Tuning a minibinder against a plant alpha/beta hydrolase fold protein

A phenylalanine in one of the target's strands lines up backbone to backbone with the binder, in a site flanked by helices rich in leucine and valine. The target is an alpha/beta hydrolase fold-3 domain-containing protein from seed plants, and the binder has 70 residues. All structures and effects here come from computation, not from experiment.

Target sequence: MTRTSHGSVIMEISTGFFLLDSSGANLVHHVAARAGEVDLSPVRLAGGIPVHPGFVRSERSKSEMEQPESPFLTLDMVDRFLKLALPKGCSKDHPFTCPMGPAAPPLDSLNLPPFLLCVAETDLIRDTEMEYYEAMKKADKDVELLINPGVGHSFYLNKIAVDMDPNTAAQTTGLLEGIVEFIKKH

Starting binder: MKYFLRLLKTPNGDTVWAIVDENGDIPVVYGVSKKGVKSILNIDDDDDDDELVPVIPESFAEKLVEFLNS

Co-folded model of the target and the binder:
């Protein structure tokens, strides 16, 4: 039944995907984990598409130490995310920002749909996003990886670069094509 | 199959940004209100803020719709 009724957001979606970016992409994981705890029939979450998710931990990663900052993500922004998203007193090791860490439920205990994890090669937080990917693989989860070479965090938001820089344009197209392919596959 | 962008309201009054097909099915959710996020995550919070969680920009969603329709 696709007819709208008064209920939760999940109850409004018959079959679909969650596609969010940056700090919103953290919700793709947590919403999918919550959806897997309940029988939502006839509603089915077919997949999750976290784009450049804000997965981090308290200890700085190599990419956070070595990659250039960008207009869309600085180390200060990474650290300040806690104040906006997390309860007071929480560190970046909190399950919301670190779902692959020891404070979060074990990934192998979750019932997750297929995921397409989208990562930019020169993203400041690339390494912790990859730690999430590797943890998901180790937990035998259905996760696919899309890496865009030569671009940084949220590169597709830089309209001037998307319009003028051939590599940024090509990577934006590649990201769109990869997402469409994933949606059509599932 | 044709896809287009829609801004939807749930019965609870939460805002959802979606790509829907011509049959009215919602294949992709790309934005949810902060209130909607709390409802989905079962967070007990008195804050009824309509502030949206960061979303894929509408221009990117438009391109995604274009690719889906090609």
């Amino acid at each position: 039944m696709t007819r709208t009724s008064h209920g939760s957001v999940i109850m409004e979606i018959s079959t679909g995907f969650f596609l969010l970016d940056s700090s919103g992409a953290n919700l793709v994981h947590h919403v999918a984990a919550r959806a897997g705890e309940v029988d939502l029939s006839p509603v089915r979450l077919a997949g999750g598409i976290p784009v450049h998710p804000g997965f981090v931990r308290s200890e700085r990663s190599k990419s956070e130490m070595e990659q250039p900052e960008s207009p869309f993500l600085t180390l200060d922004m990474v650290d300040r995310f806690l104040k906006l998203a997390l309860p007071k007193g929480c560190s970046k090791d909190h399950p919301f920002t670190c779902p692959m860490g020891p404070a979060a439920p074990p990934l192998d205990s979750l019932n997750l749909p297929p995921f397409l994890l989208c990562v930019a090669e020169t993203d400041l937080i690339r390494d912790t996003e990859m730690e999430y990917y590797e943890a998901m693989k180790k937990a035998d989860k259905d996760v696919e990886l899309l890496i865009n070479p030569g671009v940084g965090h949220s590169f597709y938001l830089n309209k001037i670069a998307v319009d003028m820089d051939p590599n940024t344009a090509a990577q934006t197209t590649g990201l769109l094509e990869g997402i469409v392919e994933f949606i059509k596959k599932h | 199959m044709k896809y287009f962008l829609r801004l939807l309201k749930t019965p609870n009054g939460d805002t959802v940004w979606a790509i829907v097909d011509e049959n009215g099915d919602i294949p992709v959710v790309y934005g949810v209100s902060k209130k909607g996020v709390k409802s989905i995550l079962n967070i007990d919070d008195d804050d009824d803020d309509d502030e949206l969680v960061p979303v894929i920009p509408e221009s990117f969603a438009e391109k995604l719709v274009e690719f889906l329709n090609s």

Each mutant is built on the template, the best design so far, and compared with it. Mutated residues always belong to the binder, and the residues they touch belong to the target.

1. The first mutant has methionine in place of Lys9, leucine in place of Ile40, phenylalanine in place of Leu64 and arginine in place of Leu68. Lys9 has no steady partner, Ile40 rests on Val31, and in the binder's second helix Leu64 meets Leu176 and Ile179 while Leu68 meets Val180. Better binder, worse binder, or equivalent? Prediction: worse binder. No reliable pose emerges. Extra bulk and charge may suit this greasy surface poorly, though no single mutation can be blamed.

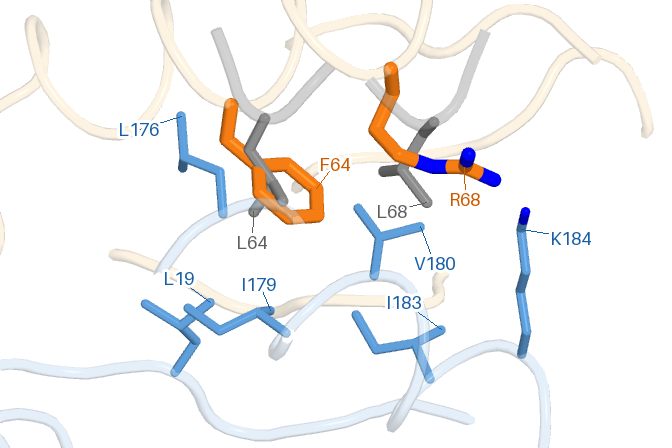
Phenylalanine in place of Leu64 and arginine in place of Leu68 near the target's Leu176, Ile179 and Val180, with old side chains gray, new ones orange and target residues blue. Only one of the repeated predictions is pictured each time, with dashes for its possible hydrogen bonds; the text goes by what most predictions agree on, which may be fewer bonds.

2. Take leucine in place of Val28, phenylalanine in place of Ile40 and aspartate in place of Phe60. Val28 lies against Leu19, Ile40 against Val31, and Phe60 among Tyr156, Leu175, Leu176 and Ile179. Is this a stronger binder? Prediction: no, it is weaker. Its placement is uncertain. Burying a carboxylate where an aromatic ring sat is the likeliest cost.

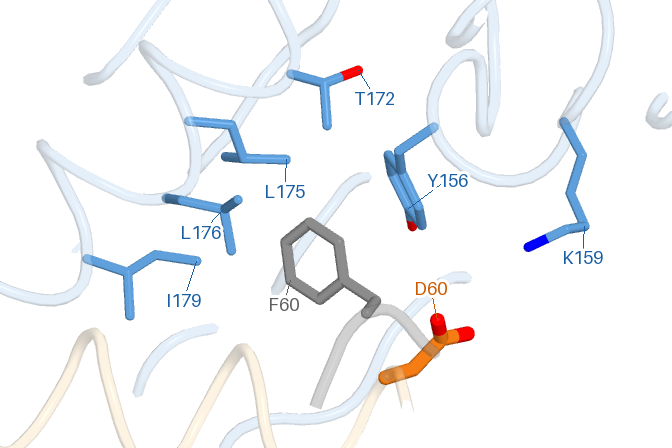
Aspartate in place of Phe60, overlaid on the template's pose, near the target's Tyr156, Leu175, Leu176 and Ile179.

3. Loop residue Ile56 covers Leu19, Leu20 and Asp21, and helical Phe67 covers Thr173, Leu176 and Glu177. How do valine in place of Ile56 and histidine in place of Phe67 affect recognition? Prediction: it looks essentially the same. Valine keeps the same partners, while histidine retains only Leu176, suggesting that the phenyl ring's wider reach adds little. The template stays.

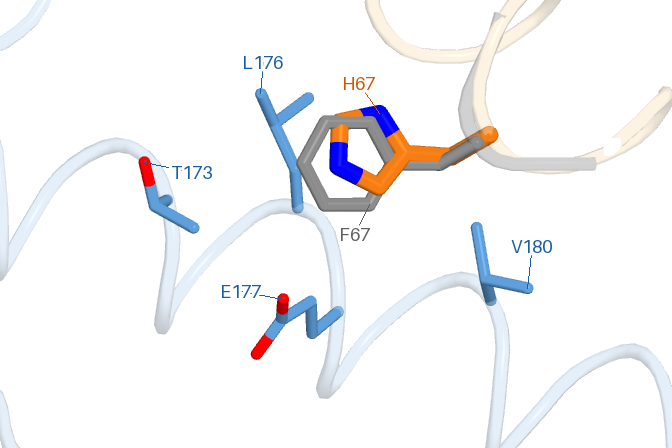
Histidine in place of Phe67 beside the target's Thr173, Leu176 and Glu177.

4. What would you expect from leucine in place of Pro11, a loop residue with no steady contact, and methionine in place of Phe67, the ring on Thr173, Leu176 and Glu177? Prediction: probably no change in strength. The pose shifts, leucine grazes Arg3, and methionine lies on Leu176, Glu177 and Val180. Position 67 appears tolerant, and the template stays.

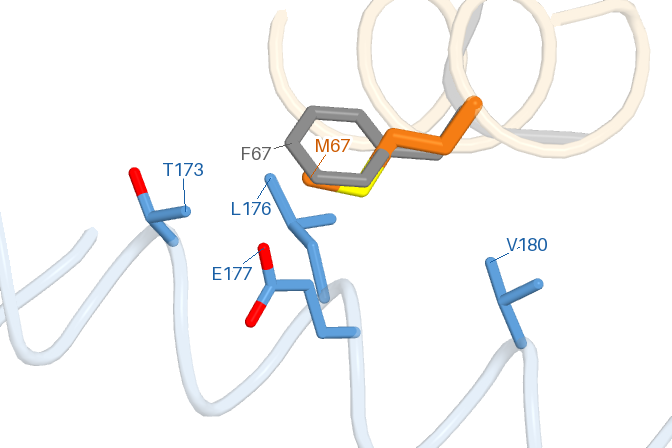
Methionine in place of Phe67 beside the target's Leu176, Glu177 and Val180.

5. Consider asparagine in place of Pro11, alanine in place of Val55 and leucine in place of Ile56. Pro11 is free, Val55 brushes Asp21, and Ile56 spans Leu19 to Asp21. Is binding increased, decreased, or unchanged? Prediction: increased, and this becomes the template. In a shifted pose, Asn11 has no steady partner, Ala55 still brushes Asp21, and Leu56 keeps Leu19 and Asp21. These contacts do not explain the gain.

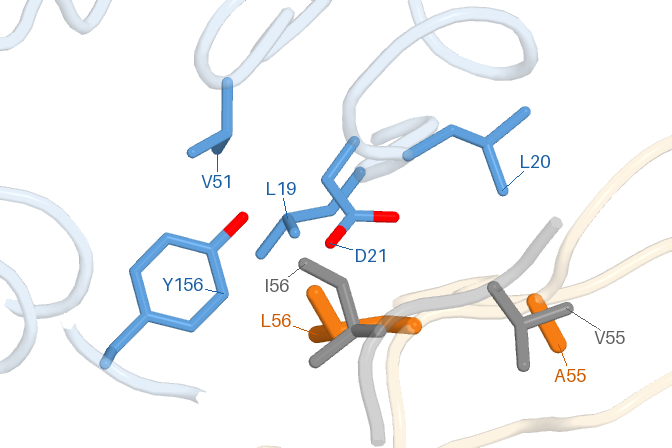
Leucine in place of Ile56 and alanine in place of Val55 near the target's Leu19, Leu20 and Asp21.

6. Now try glutamate in place of Lys9, glycine in place of Ser39, arginine in place of Ile43 and alanine in place of Asp48. Only Lys9 reaches the target, lightly, at Thr2, Arg3 and Ser8. Does binding strengthen or weaken? Prediction: neither, so the template stays. The pose moves and Glu9 loses touch, while Arg43 hydrogen-bonds to the backbone of Ala85 and binder Asp49 meets Leu84. New contacts need not bring a net gain.

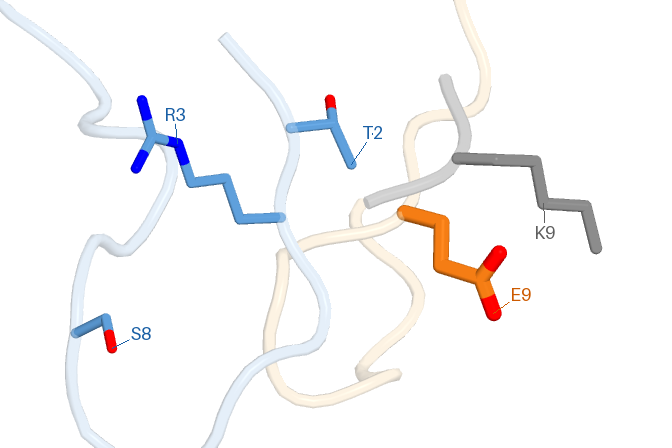
Glutamate in place of Lys9 near the target's Thr2, Arg3 and Ser8.

7. In the second helix, Ser59 skims Lys159 and Leu68 sits on Val180. With proline in place of Ser59 and phenylalanine in place of Leu68, is the binder better, worse, or equivalent? Prediction: far worse. The complex cannot be modelled with confidence. Proline may disturb the helix, or the ring may fit poorly against Val180.

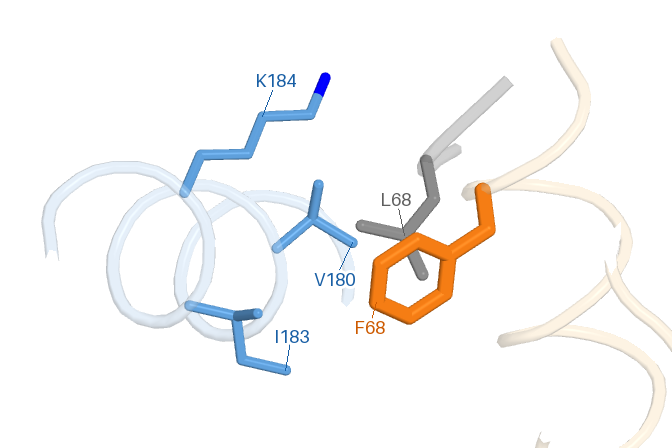
Phenylalanine in place of Leu68 near the target's Val180, Ile183 and Lys184.

8. This mutant has phenylalanine in place of Pro27, alanine in place of Val28, lysine in place of Leu41 and alanine in place of Ser70. The old residues respectively pair with Phe17's backbone, lean on Leu19, lean on Val31 and graze Lys184. Is it a stronger binder? Prediction: no, much weaker. No dependable pose is found, perhaps because the pairing strand changes just as a nonpolar helix contact becomes charged.

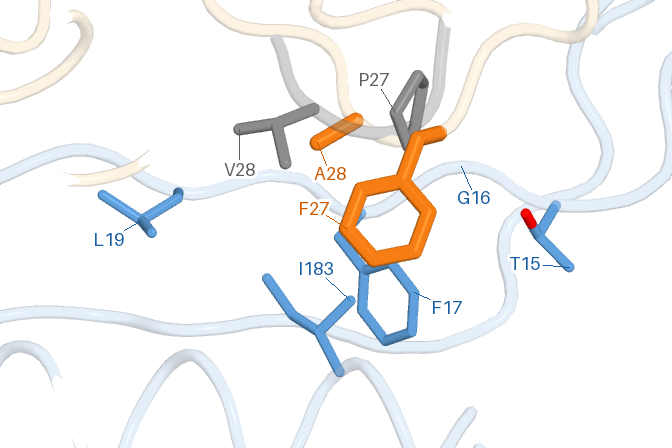
Phenylalanine in place of Pro27 and alanine in place of Val28 near the target's Phe17 and Leu19.

9. Leu7 just reaches Thr4, Val28 contacts Leu19, and Leu64 and Leu68 line Leu176, Ile179 and Val180. What happens to recognition with methionine in place of Leu7, glutamate in place of Val28, and valine in place of both Leu64 and Leu68? Prediction: it suffers greatly. The binder finds no convincing position. Valine is shorter than leucine and less suited to helices, and glutamate matches Leu19 poorly, so several causes are plausible.

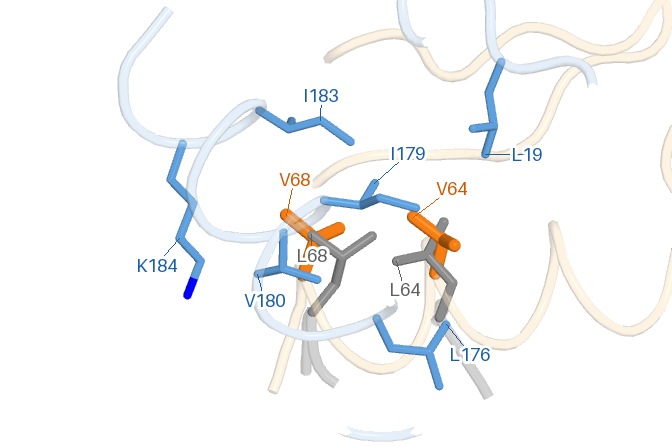
Valine in place of Leu64 and Leu68 near the target's Leu176, Ile179 and Val180.

10. What should tyrosine in place of both Leu41, which contacts Val31, and Leu68, which contacts Val180, do to binding strength? Prediction: probably weaken it sharply. The pose is unresolved. Either position may lack room for a large ring with a polar tip.

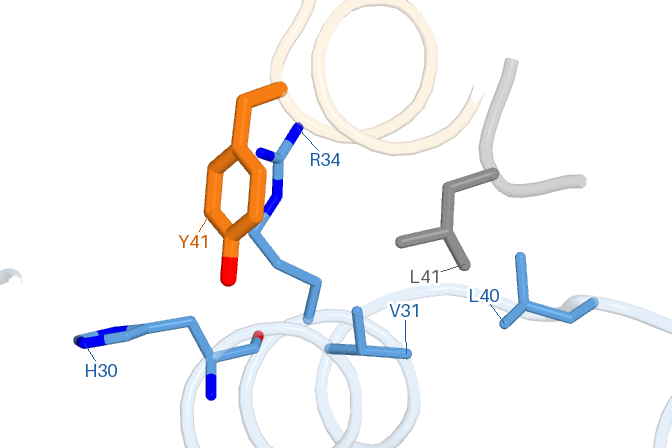
Tyrosine in place of Leu41, overlaid on the template's pose, near the target's His30, Val31 and Arg34.

11. Take glutamate in place of Asp25, isoleucine in place of Val53, alanine in place of Leu56 and proline in place of Lys63. Asp25 brushes Ser14, Val53 meets Leu27, Leu56 covers Leu19 and Asp21, and Lys63 lies along Leu176. Is binding increased, decreased, or unchanged? Prediction: greatly decreased. No trustworthy arrangement appears. Proline probably disrupts the second helix, and alanine may leave Leu19 uncovered.

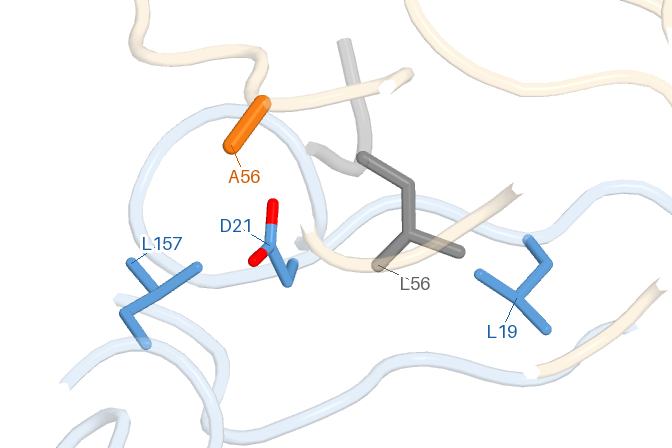
Alanine in place of Leu56 near the target's Leu19, Asp21 and Leu157.

12. In the binder's loops, Ile26 lightly touches Thr15 and Gly16, and Asn42 has no steady partner. Do valine in place of Ile26 and aspartate in place of Asn42 strengthen or weaken binding? Prediction: they strengthen it, giving a new template. The pose adjusts, Val26 also skims Ser14, and Asp42 just reaches Arg34. Charge attraction there might help, but such faint contacts leave the cause open.

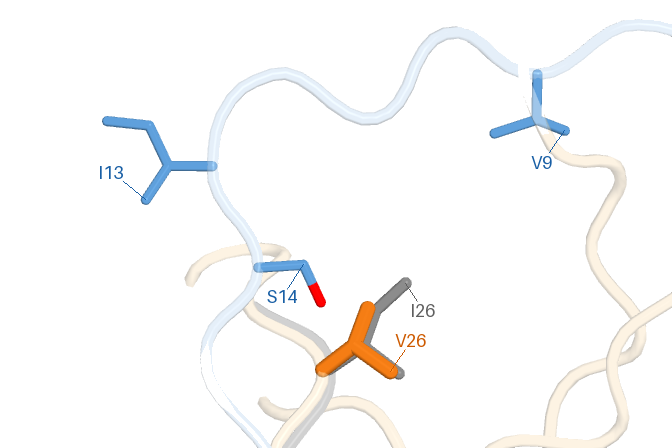
Valine in place of Ile26 near the target's Val9, Ile13 and Ser14.

13. Consider isoleucine in place of Leu8, valine in place of Pro27, glutamine in place of Ser39 and alanine in place of Phe67. Leu8 grazes Val9, Pro27 pairs with Phe17, Ser39 is free, and Phe67 covers Thr173, Leu176 and Glu177. Better binder, worse, or equivalent? Prediction: far better, and it becomes the template. In the shifted pose, Val27 keeps the Phe17 pairing, Gln39 brushes Val9, Ala67 only skims Leu176 and Val180, and binder Val28 leaves Leu19. The binder's first strand now engages the target's N-terminus: Ile8 rests on Arg3, Arg6 on Met1, and Leu7 forms backbone hydrogen bonds with Met1 and Arg3. Isoleucine and valine favor strands and may support this pairing, though the credit cannot be divided.

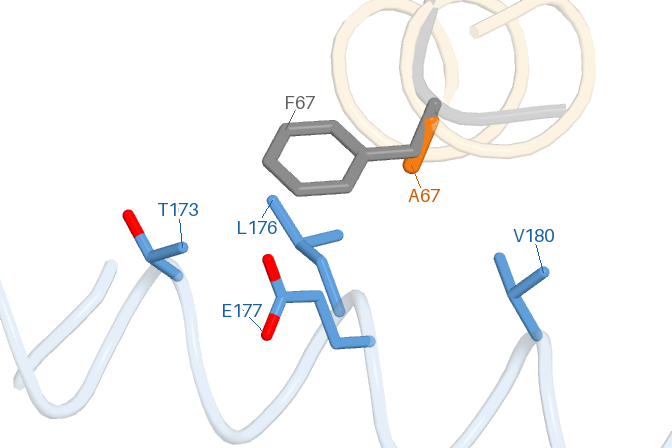
Alanine in place of Phe67 beside the target's Leu176 and Val180.

14. Asp14, in the second strand, grazes Val9, and Ser59 now grazes Leu157. Do isoleucine in place of Asp14 and glutamate in place of Ser59 make a stronger binder? Prediction: no, a weaker one. Glu59 forms a salt bridge with Lys159 and Ile14 brushes Leu40, while binder Thr10 and Asn11 move onto the target's Leu40 and Ser41. However, binder Arg6 and Leu7 lose the target's N-terminus, which probably outweighs those gains.

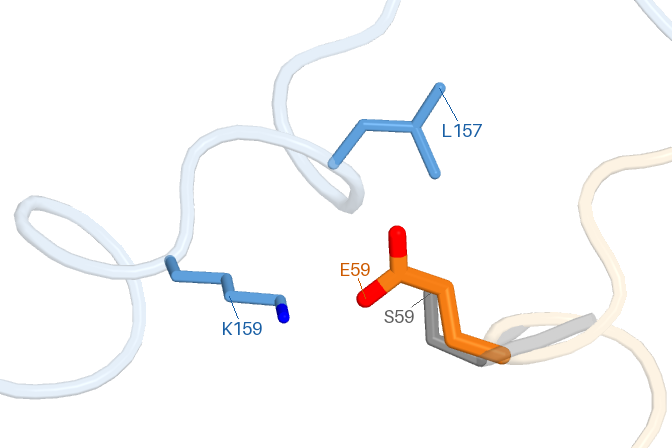
Glutamate in place of Ser59 near the target's Leu157 and Lys159.

15. Val29, in the third strand, nestles against Ile13 and Phe18 and bonds to the backbone of Phe17 and Leu19, whereas Leu52 has no steady contact. How do proline in place of Val29 and isoleucine in place of Leu52 affect recognition? Prediction: it suffers badly. Pro29 only skims Phe17 through Leu19, and Ile52 stays free. The pose shifts and the N-terminal pairing disappears, although binder Leu68 gains a backbone hydrogen bond to Lys184. Proline lacks an amide hydrogen, which likely breaks the third strand's pairing.

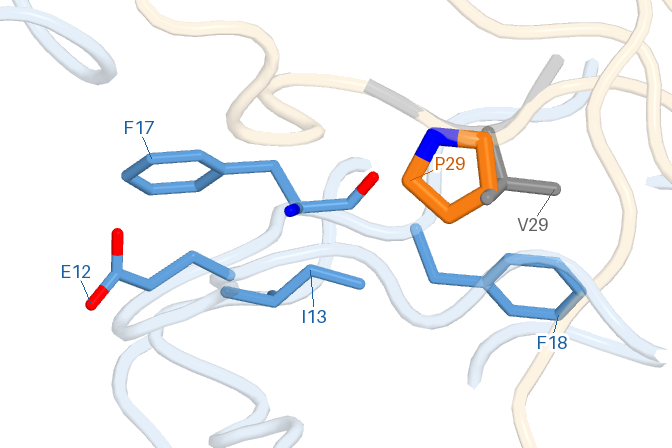
Proline in place of Val29 near the target's Ile13, Phe17 and Phe18.

16. Take leucine in place of Ile8, proline in place of both Asn11 and Val27, and leucine in place of Ile43. Ile8 rests on Arg3, Asn11 hydrogen-bonds to Ser5 and His6, Val27 pairs with Phe17, and Ile43 is free. What would you expect for binding strength? Prediction: probably a large drop. Pro27 still pairs with Phe17, but Leu8, Pro11 and Leu43 have no steady partners, and in the shifted pose binder Arg6 and Leu7 release the N-terminus. Losing that pairing is the likely cost.

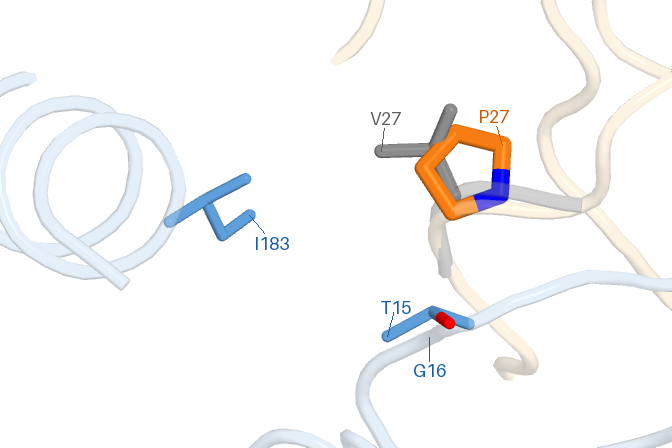
Proline in place of Val27 near the target's Thr15, Gly16 and Ile183.

The best design is mutant 13, which also carries the mutations of mutants 5 and 12. It is predicted to bind far better than the start, with a confidently modelled interface.

Final binder: MKYFLRLIKTNNGDTVWAIVDENGDVVVVYGVSKKGVKQILDIDDDDDDDELVPALPESFAEKLVEALNS

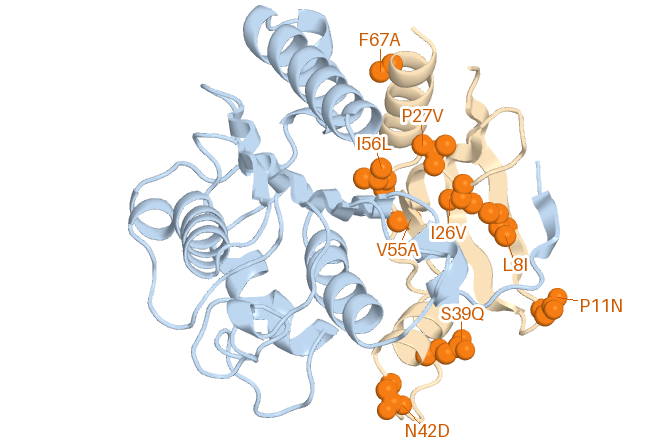
The final complex, with the target pale blue, the binder pale orange and side chains that differ from the start as orange spheres.

The predictions favor a binder that pairs with two target strands. Binder Leu7, Lys9 and Asn11 bond to the backbone of the target's Met1, Arg3 and Ser5, while binder Val27 and Val29 pair with its Phe17 and Leu19. Strand-friendly isoleucine or valine appears to suit positions 8, 27 and 29.

They also favor nonpolar packing alongside: binder Phe60 against the target's Tyr156, Leu175, Leu176 and Ile179, and leucines 64 and 68 along its Leu176, Ile179 and Val180. Binder Val37, Ile40 and Leu41 cover the target's Leu27 and Val31, and a medium aliphatic residue at 56 covers its Leu19. Position 67 needs no large side chain.

The predictions disfavor proline at 29 or in the second helix, charge at the nonpolar contacts, aromatic rings at 41 or 68, and trading the N-terminal pairing for a peripheral salt bridge. Because every mutant combines mutations, these preferences remain inferences.